The target is a TonB family protein from Saprospiraceae. The site spans a helical stretch, a neighbouring strand and nearby loops, mixing acidic and hydrophobic side chains with several lysines.

Target sequence: MKQIFALFFLISSLGLSQVHAQEGEEPRFPGCEDALDYDCADMKMLQFLFSNLKHPQAAKDANVQGTVVASFTVKADGSISAPSVKEGLGHGCDEEVIRLINLMPKWIPGTDPEGNPIDMEWEIDVKFKN

Starting nanobody (VHH): QVQLVETGGGLVQPGGSLRLSCTASGFTFSRSLMNWVRQAPGKGLEWLSSISLNGRTTLYADSVKGRFTISRDNAKNTLYLQMNSLQPDDTAVYFCAKDRRTRGHIAMAYWGQGTQVTVSS

Computed backbone of the complex, before any changes:
């Protein structure tokens, strides 16, 4: 029992002596009281995307459906930049996803392991279903 | 293999109630953010509600706030949607969905087959 606690303390002090997690924090969508509540942040982001999504008429007319995969940079100051479609559908869907990314508020930036804000790339999938 | 199975749909009169269930398998349900989404005929997908891992945080679309209640039972691996005061505009296929979060990426990646809800007199 005592030897197990001593060994656990040594392992824990290695993890606990670091100011931050072994990996830095990821970027988080804003609006949550606890800035480290990733569940809340993800819920807020999904609510934002769905509440603002406009299904393009050209995609409806062509019976196009599927998923657009897009990336953007969450900068160290929380601003969003460099939106890019990685996998598109055409028919206005790609432009709609870019519009959604450009409509985003500032995020809470990701950090390095020392807690310094850094630029980080982020990806989202947006589903268009007829 | 992730599986999500919706049940409890059916025909109901305006003003009626239904309770949908979504039984989950193939992943740790208690560690997943869960969602309800619907698709009305000829419409796109509409997000309805999300619930946190422990069930303490919920969000609702304005269209259903006050009428629908999301809940979960982590011991039974089951997600619920209680739907009250149903109207014809609530007619849709209802899906449960789970997000997938990996480093640098989030998607609502896993969906059930859906259950039909029809509200008509």
């Amino acid at each position: 029992m005592k030897q197990i606690f001593a060994l656990f303390f040594l392992i824990s002090s290695l993890g606990l002596s670091q100011v931050h997690a072994q990996e830095g924090e990821e970027p988080r969508f804003p609006g949550c009281e606890d800035a480290l509540d990733y569940d809340c942040a993800d819920m807020k982001m999904l609510q934002f995307l769905f509440s603002n999504l406009k299904h393009p008429q050209a995609a409806k007319d062509a019976n196009v459906q599927g998923t657009v995969v897009a990336s953007f940079t969450v900068k160290a100051d929380g601003s969003i930049s460099a939106p890019s479609v990685k996998e598109g559908l055409g028919h206005g869907c790609d432009e709609e996803v870019i519009r959604l990314i450009n409509l985003m508020p500032k995020w809470i930036p990701g950090t390095d392991p020392e807690g310094n804000p850094i630029d980080m790339e982020w990806e989202i999938d947006v589903k268009f279903k007829n | 293999q992730v599986q999500l199975v919706e049940t409890g749909g059916g025909l109901v009169q305006p003003g009626g109630s239904l309770r949908l269930s979504c039984t989950a398998s193939g992943f740790t349900f208690s560690r997943s953010l869960m969602n309800w989404v619907r698709q009305a005929p000829g419409k796109g997908l509409e997000w309805l509600s999300s619930i946190s891992l422990n069930g303490r945080t919920t969000l609702y679309a304005d269209s259903v706030k006050g009428r629908f209640t999301i809940s979960r039972d982590n011991a039974k691996n089951t997600l619920y949607l209680q739907m009250n005061s149903l109207q014809p505009d609530d007619t849709a296929v209802y899906f449960c969905a789970k997000d997938r979060r990996t480093r640098g990426h989030i998607a609502m990646a896993y969906w059930g087959q859906g259950t039909q809800v029809t509200v008509s007199s």

All structures and binding effects here are model predictions, so experiments might show something different. Numbering is sequential along each chain, with no antibody scheme. Each mutant alters the incumbent, the best binder so far, and is compared with it.

Q: Rate p.Ser50Asn + p.Arg103Tyr for predicted binding: helps, hurts, or neutral?

A: Hurts. In CDR2, Asn50 keeps the contact with target Met43 and adds a hydrogen bond to its backbone. In CDR3, Tyr103 gives up arginine's salt bridge to target Glu23 and its contact with Glu26, finding no lasting partner. That loss may outweigh the gain, though neither substitution is tested alone.

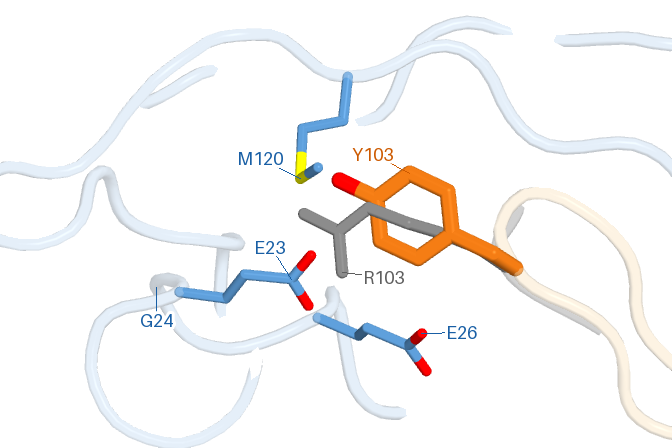
Position 103 in p.Arg103Tyr, with the old side chain gray, the new one orange, and target Glu23, Gly24 and Glu26 blue. These views use one predicted model apiece and draw its polar contacts as dashes; some don't hold up in repeat predictions, and the text doesn't count them.

Q: How does p.Leu59Glu stack up against the incumbent on modelled binding?

A: Behind it. Leu59 in CDR2 lies against target Met43, Lys44 and Gln47. Glutamate keeps Met43 and forms a salt bridge with Lys44, but loses Gln47. The charge pair apparently cannot replace leucine's nonpolar coverage of the helix.

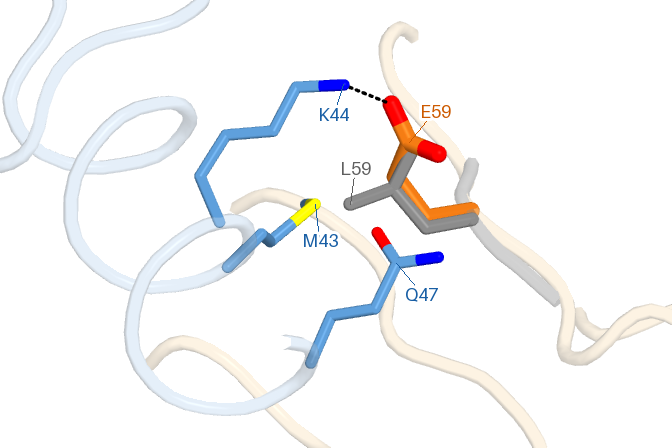
The p.Leu59Glu substitution beside target Met43, Lys44 and Gln47.

Q: If I introduce p.Ile106Val, does predicted binding go down?

A: No, it holds about steady, and the incumbent stays. Like isoleucine, valine at this CDR3 position touches target Asp42 and Met45 and hydrogen-bonds backbone to backbone with Glu123. It also meets target Trp122, without evident benefit.

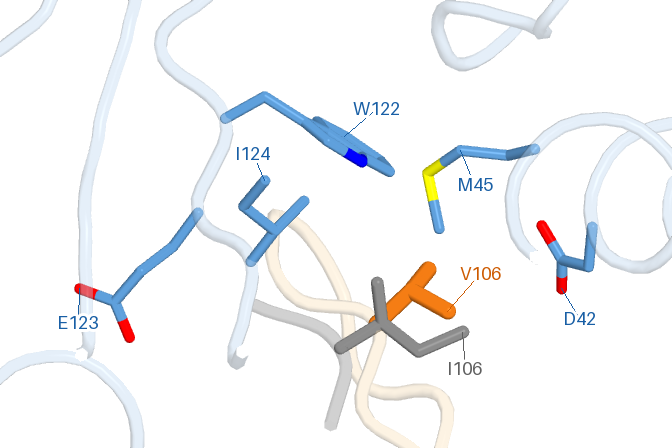
The p.Ile106Val substitution among target Asp42, Met45, Trp122 and Glu123.

Q: Would p.Leu59Gln tighten or loosen the modelled grip on the target?

A: Loosen it, greatly. Leucine covers target Met43, Lys44 and Gln47, whereas this mutant cannot be placed reliably, leaving its contacts unknown. With both polar replacements behind, position 59 seems to prefer a hydrophobic side chain.

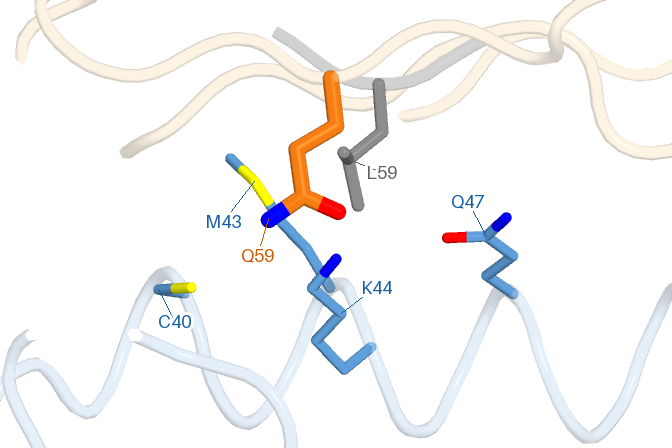
The p.Leu59Gln substitution with target Met43, Lys44 and Gln47.

Q: Rate p.Ser52Lys for computed binding: helps, hurts, or neutral?

A: Hurts badly. Ser52 in CDR2 rests against target Asp39. Lysine might seem a natural partner for that acid, yet no dependable bound arrangement emerges. There may be too little room for a long side chain.

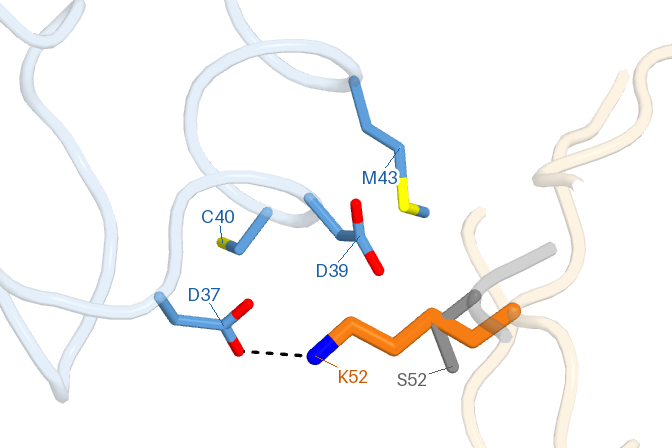
The p.Ser52Lys substitution with target Asp37, Asp39 and Met43.

Q: How does p.Gly104Phe + p.His105Tyr compare with the incumbent on predicted binding?

A: It falls behind. Both CDR3 positions stay in contact with target Glu123, but Phe104 loses glycine's backbone hydrogen bond to target Glu26, and Tyr105 loses histidine's bond to target Asp125. Binder Thr57 and Arg101 also part from target Met43 and Trp122, respectively. The added bulk probably disturbs the loop's fit.

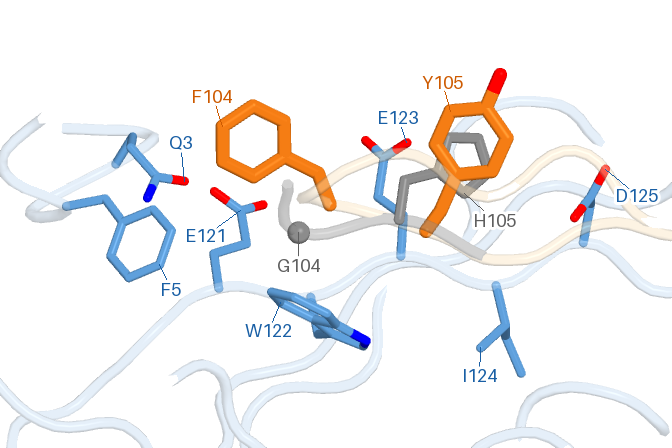
The p.Gly104Phe + p.His105Tyr pair with target Trp122, Glu123 and Asp125.

Q: So if I introduce p.Gly104Arg + p.Ile106Ala, is binding expected to go down?

A: No, it stays roughly level, and the incumbent is kept. Arg104 only grazes target Trp122 and Glu123, and Ala106 only grazes target Asp125. The backbone hydrogen bonds from both positions disappear, as does binder Arg101's salt bridge to target Glu26. The contacts do not explain this tolerance.

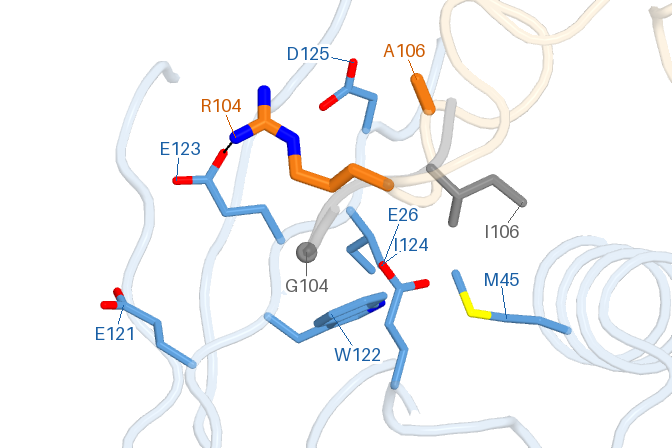
The p.Gly104Arg + p.Ile106Ala pair with target Glu26, Trp122, Glu123 and Asp125.

Q: Would p.Leu33Val + p.Ile106Leu tighten or loosen the predicted grip?

A: Tighten it, and both substitutions carry forward. Val33 in CDR1 touches target Asp39 and Met43, as leucine does. Leu106 retains isoleucine's contacts with target Asp42, Met45 and Glu123 and also reaches Leu46. Branching farther from the backbone may suit this hydrophobic patch, although the credit cannot be assigned to either substitution alone.

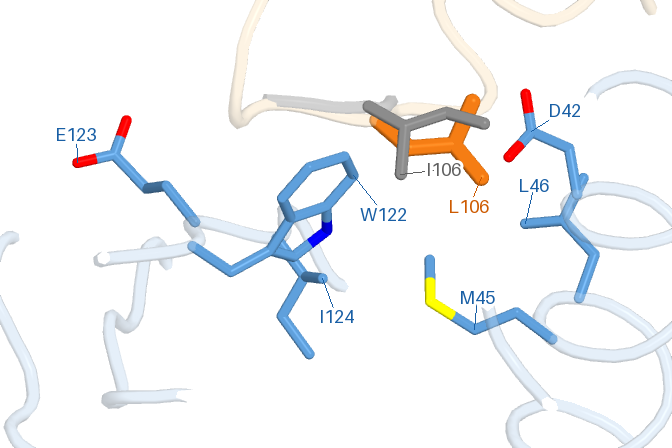
The p.Ile106Leu substitution among target Asp42, Met45, Leu46 and Glu123.

Q: Rate p.Ile51Leu for modelled binding: helps, hurts, or neutral?

A: About neutral, so Ile51 stays. Either side chain at this CDR2 position merely brushes target Met43, which may be why the swap matters little. Binder Leu53 loses contact with target Asp39 at no apparent cost.

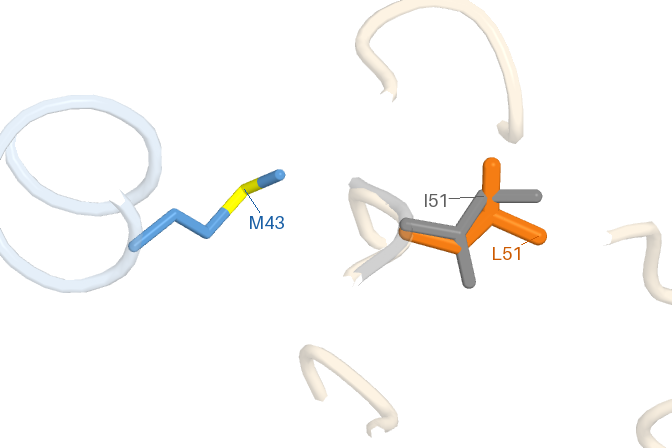
The p.Ile51Leu substitution near target Met43.

Q: How does p.Arg103Lys + p.His105Leu stack up against the incumbent on computed binding?

A: Far behind it. Lysine keeps the positive charge but not arginine's salt bridges to target Glu23 and Glu26. Leu105 loses histidine's hydrogen bond to target Asp125 and instead meets Asp42, Met45 and Ile124, while binder Leu106 leaves target Leu46. Together these shifts suggest that CDR3 slips out of register.

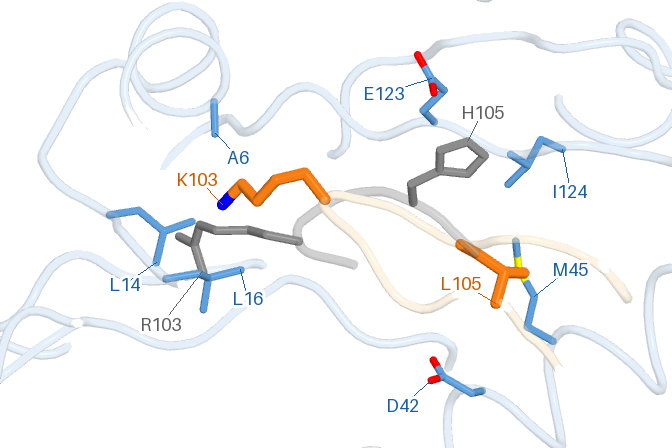
The p.Arg103Lys + p.His105Leu pair with target Asp42, Met45, Glu123 and Ile124.

Q: If I introduce p.Arg101Leu, does predicted binding go down?

A: Yes, it drops steeply. Arg101 in CDR3 forms salt bridges with target Glu26 and Asp42 and lies against Tyr38 and Trp122. Leucine keeps only a contact with Asp42, and binder Gly104 loses its hydrogen bond to target Glu26. This acidic, aromatic pocket appears to need arginine's charge and reach.

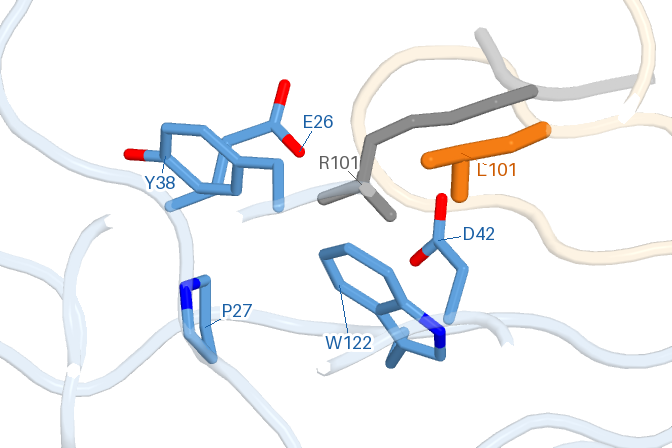
The p.Arg101Leu substitution among target Glu26, Tyr38, Asp42 and Trp122.

Q: Would p.His105Lys + p.Leu106Lys tighten or loosen the computed grip?

A: Loosen it severely. His105 hydrogen-bonds to target Glu123 and Asp125, and Leu106 nestles against target Met45 and Leu46; the mutant has no trustworthy placement. Despite the nearby acids, burying a charge at position 106 is plausibly costly, though Lys105 may share the blame.

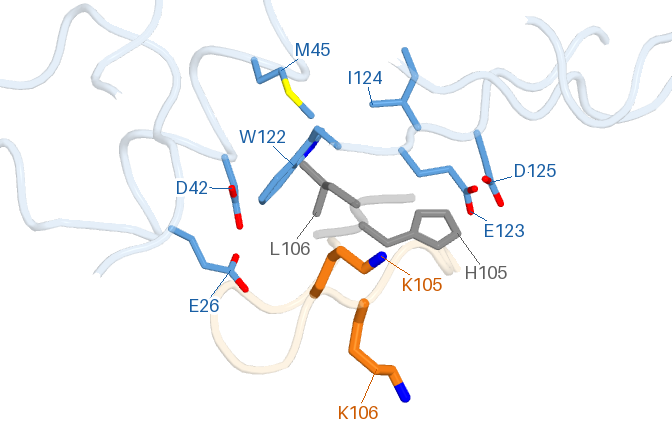
The p.His105Lys + p.Leu106Lys mutant overlaid on the incumbent's pose, with target Asp42, Met45, Glu123 and Asp125.

Q: Rate p.Thr57Val + p.Arg101Ile for predicted binding: helps, hurts, or neutral?

A: Hurts greatly. Thr57 in CDR2 touches target Met43, and Arg101 pairs with target Glu26 and Asp42. The mutant complex is too uncertain to read. Losing arginine is the likelier cause, given the result with Leu101, but Val57 is not tested separately.

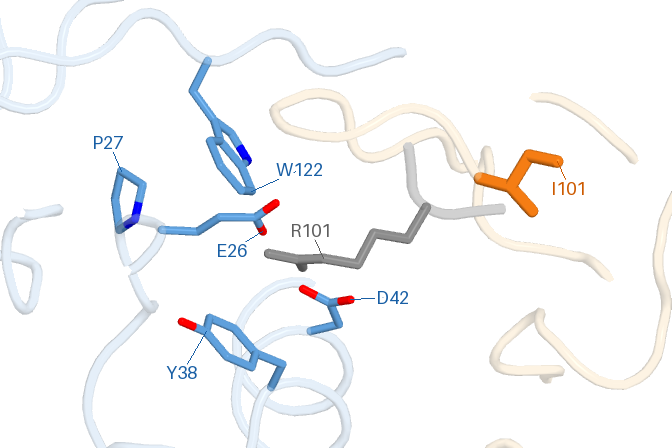
The p.Arg101Ile substitution with target Glu26, Tyr38, Asp42 and Trp122.

Q: How does p.Leu53Ala compare with the incumbent on modelled binding?

A: It comes out ahead and becomes the incumbent. In CDR2, leucine leans on target Asp39, whereas alanine hydrogen-bonds to it through the backbone. Binder Ser52 now touches that aspartate too, and the backbone of framework Tyr60 bonds to target Gln47. Binder Asp99 also no longer sits close to the like-charged target Asp42. The smaller side chain may let the nanobody settle more comfortably along the helix.

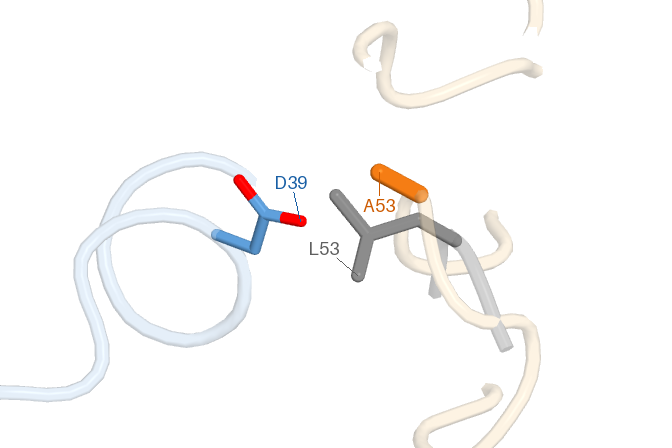
The p.Leu53Ala substitution beside target Asp39.

Q: So if I introduce p.Arg103Gly + p.Ala107Ser, does computed binding go down?

A: Yes, it drops. Ser107 in CDR3 turns alanine's contact with target Asp125 into a hydrogen bond. Gly103, however, forfeits the salt bridge to target Glu23 and a hydrogen bond to the Gly24 backbone, and hardly reaches Glu26. Losing hold of this acidic loop is again the likely cost.

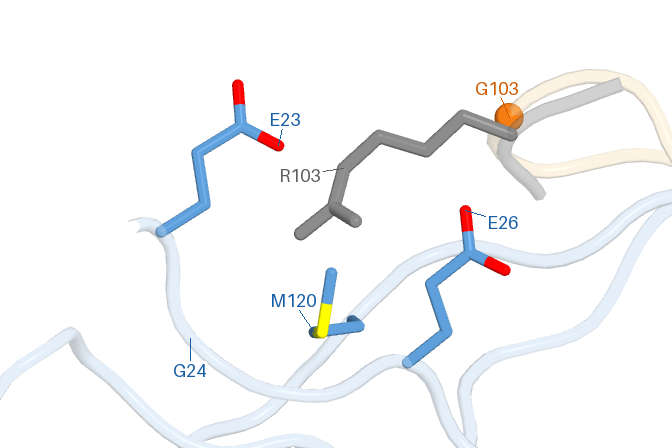
The p.Arg103Gly substitution with target Glu23, Gly24 and Glu26.

Q: Would p.Ser50Val + p.Ser52Ile tighten or loosen the predicted grip?

A: Loosen it sharply. Val50 still touches target Met43, and Ile52 joins it there, abandoning serine's contact with target Asp39. The backbone hydrogen bonds from binder Ala53 and Tyr60 both vanish. These branched side chains may prop CDR2 away from the helix.

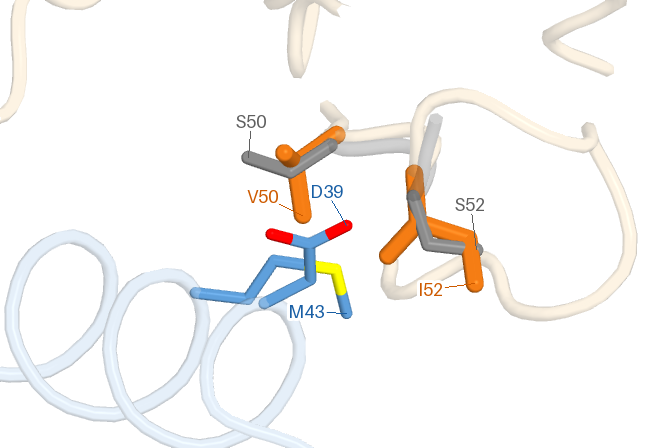
The p.Ser50Val + p.Ser52Ile pair beside target Asp39 and Met43.

Q: Rate p.Asp99Thr for modelled binding: helps, hurts, or neutral?

A: Helps, and it carries forward. Both residues at this CDR3 position only skim target Leu46, so direct contacts do not explain the gain. Removing a negative charge near an acidic surface may ease longer-range repulsion.

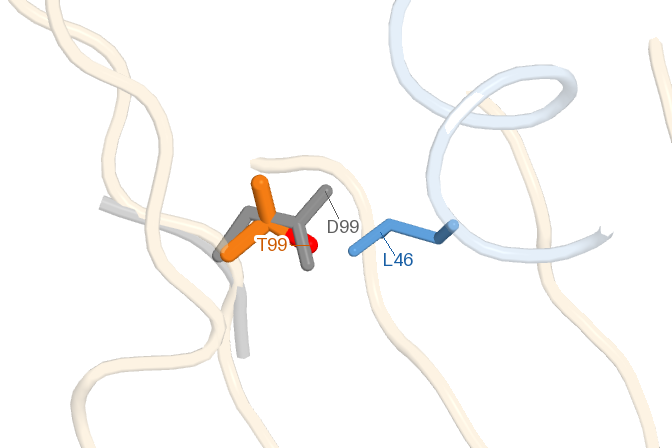
The p.Asp99Thr substitution near target Leu46.

Q: How does p.Ser52Tyr + p.Ala53Gly stack up against the incumbent on predicted binding?

A: Behind it. Tyr52 keeps target Asp39, adds Cys40 and Met43, and hydrogen-bonds to the Cys40 backbone. But Gly53 loses alanine's bond to target Asp39, while binder Thr57, Leu59 and Tyr60 lose contact with target Met43, Lys44 and Gln47, respectively. The local gain seems to come at the expense of the wider fit.

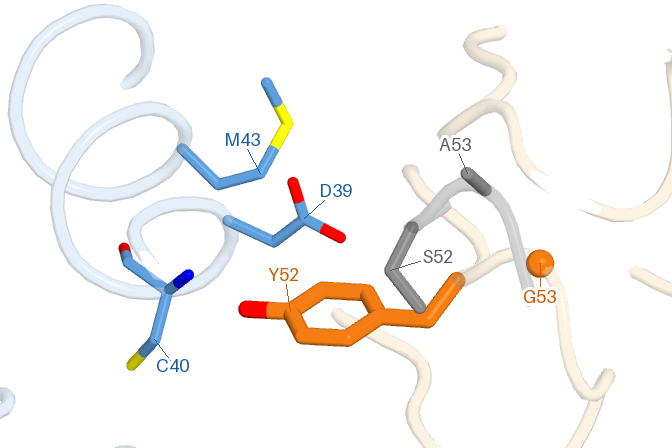
The p.Ser52Tyr + p.Ala53Gly pair with target Asp39, Cys40 and Met43.

The best design of the series carries p.Leu33Val + p.Leu53Ala + p.Asp99Thr + p.Ile106Leu. It is predicted to bind far better than the start, with a confidently modelled interface.

Its sequence: QVQLVETGGGLVQPGGSLRLSCTASGFTFSRSVMNWVRQAPGKGLEWLSSISANGRTTLYADSVKGRFTISRDNAKNTLYLQMNSLQPDDTAVYFCAKTRRTRGHLAMAYWGQGTQVTVSS

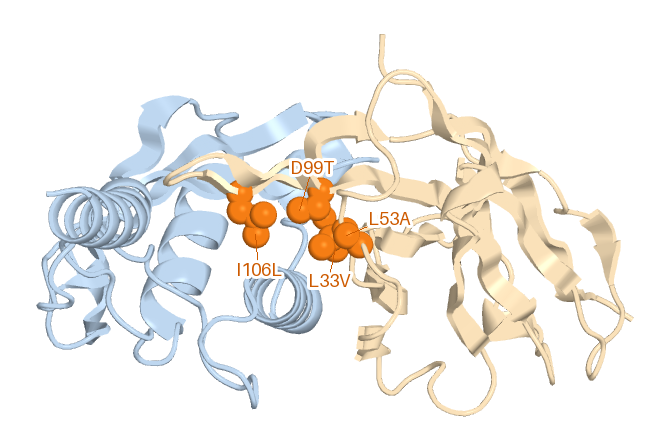
The whole final complex, with the target pale blue, the binder pale orange and the side chains that differ from the start as orange spheres.

The predictions favor a CDR3 that offers arginine to the target's acids. The evidence is clearest for Arg101, facing target Asp42; Arg103, facing target Glu23, is only ever replaced alongside another substitution. Binder Gly104, His105 and Leu106 hydrogen-bond along the target strand, with leucine also reaching the hydrophobic patch on the helix, although smaller nonpolar residues can be tolerated at 106. Neutral threonine is preferred to aspartate at 99.

Along the helix, the favored binder has valine at 33, small residues at 50, 52 and 53 (serine, serine and alanine), and hydrophobic Leu59. Binder Trp47 and Met108 cover target Phe50, and other framework residues meet target Lys127 and Lys129, though none of these is varied. The predictions argue against bulk at 52, polar residues at 59, paired aromatics at 104 and 105, paired lysines at 105 and 106, and giving up Arg101 or Arg103.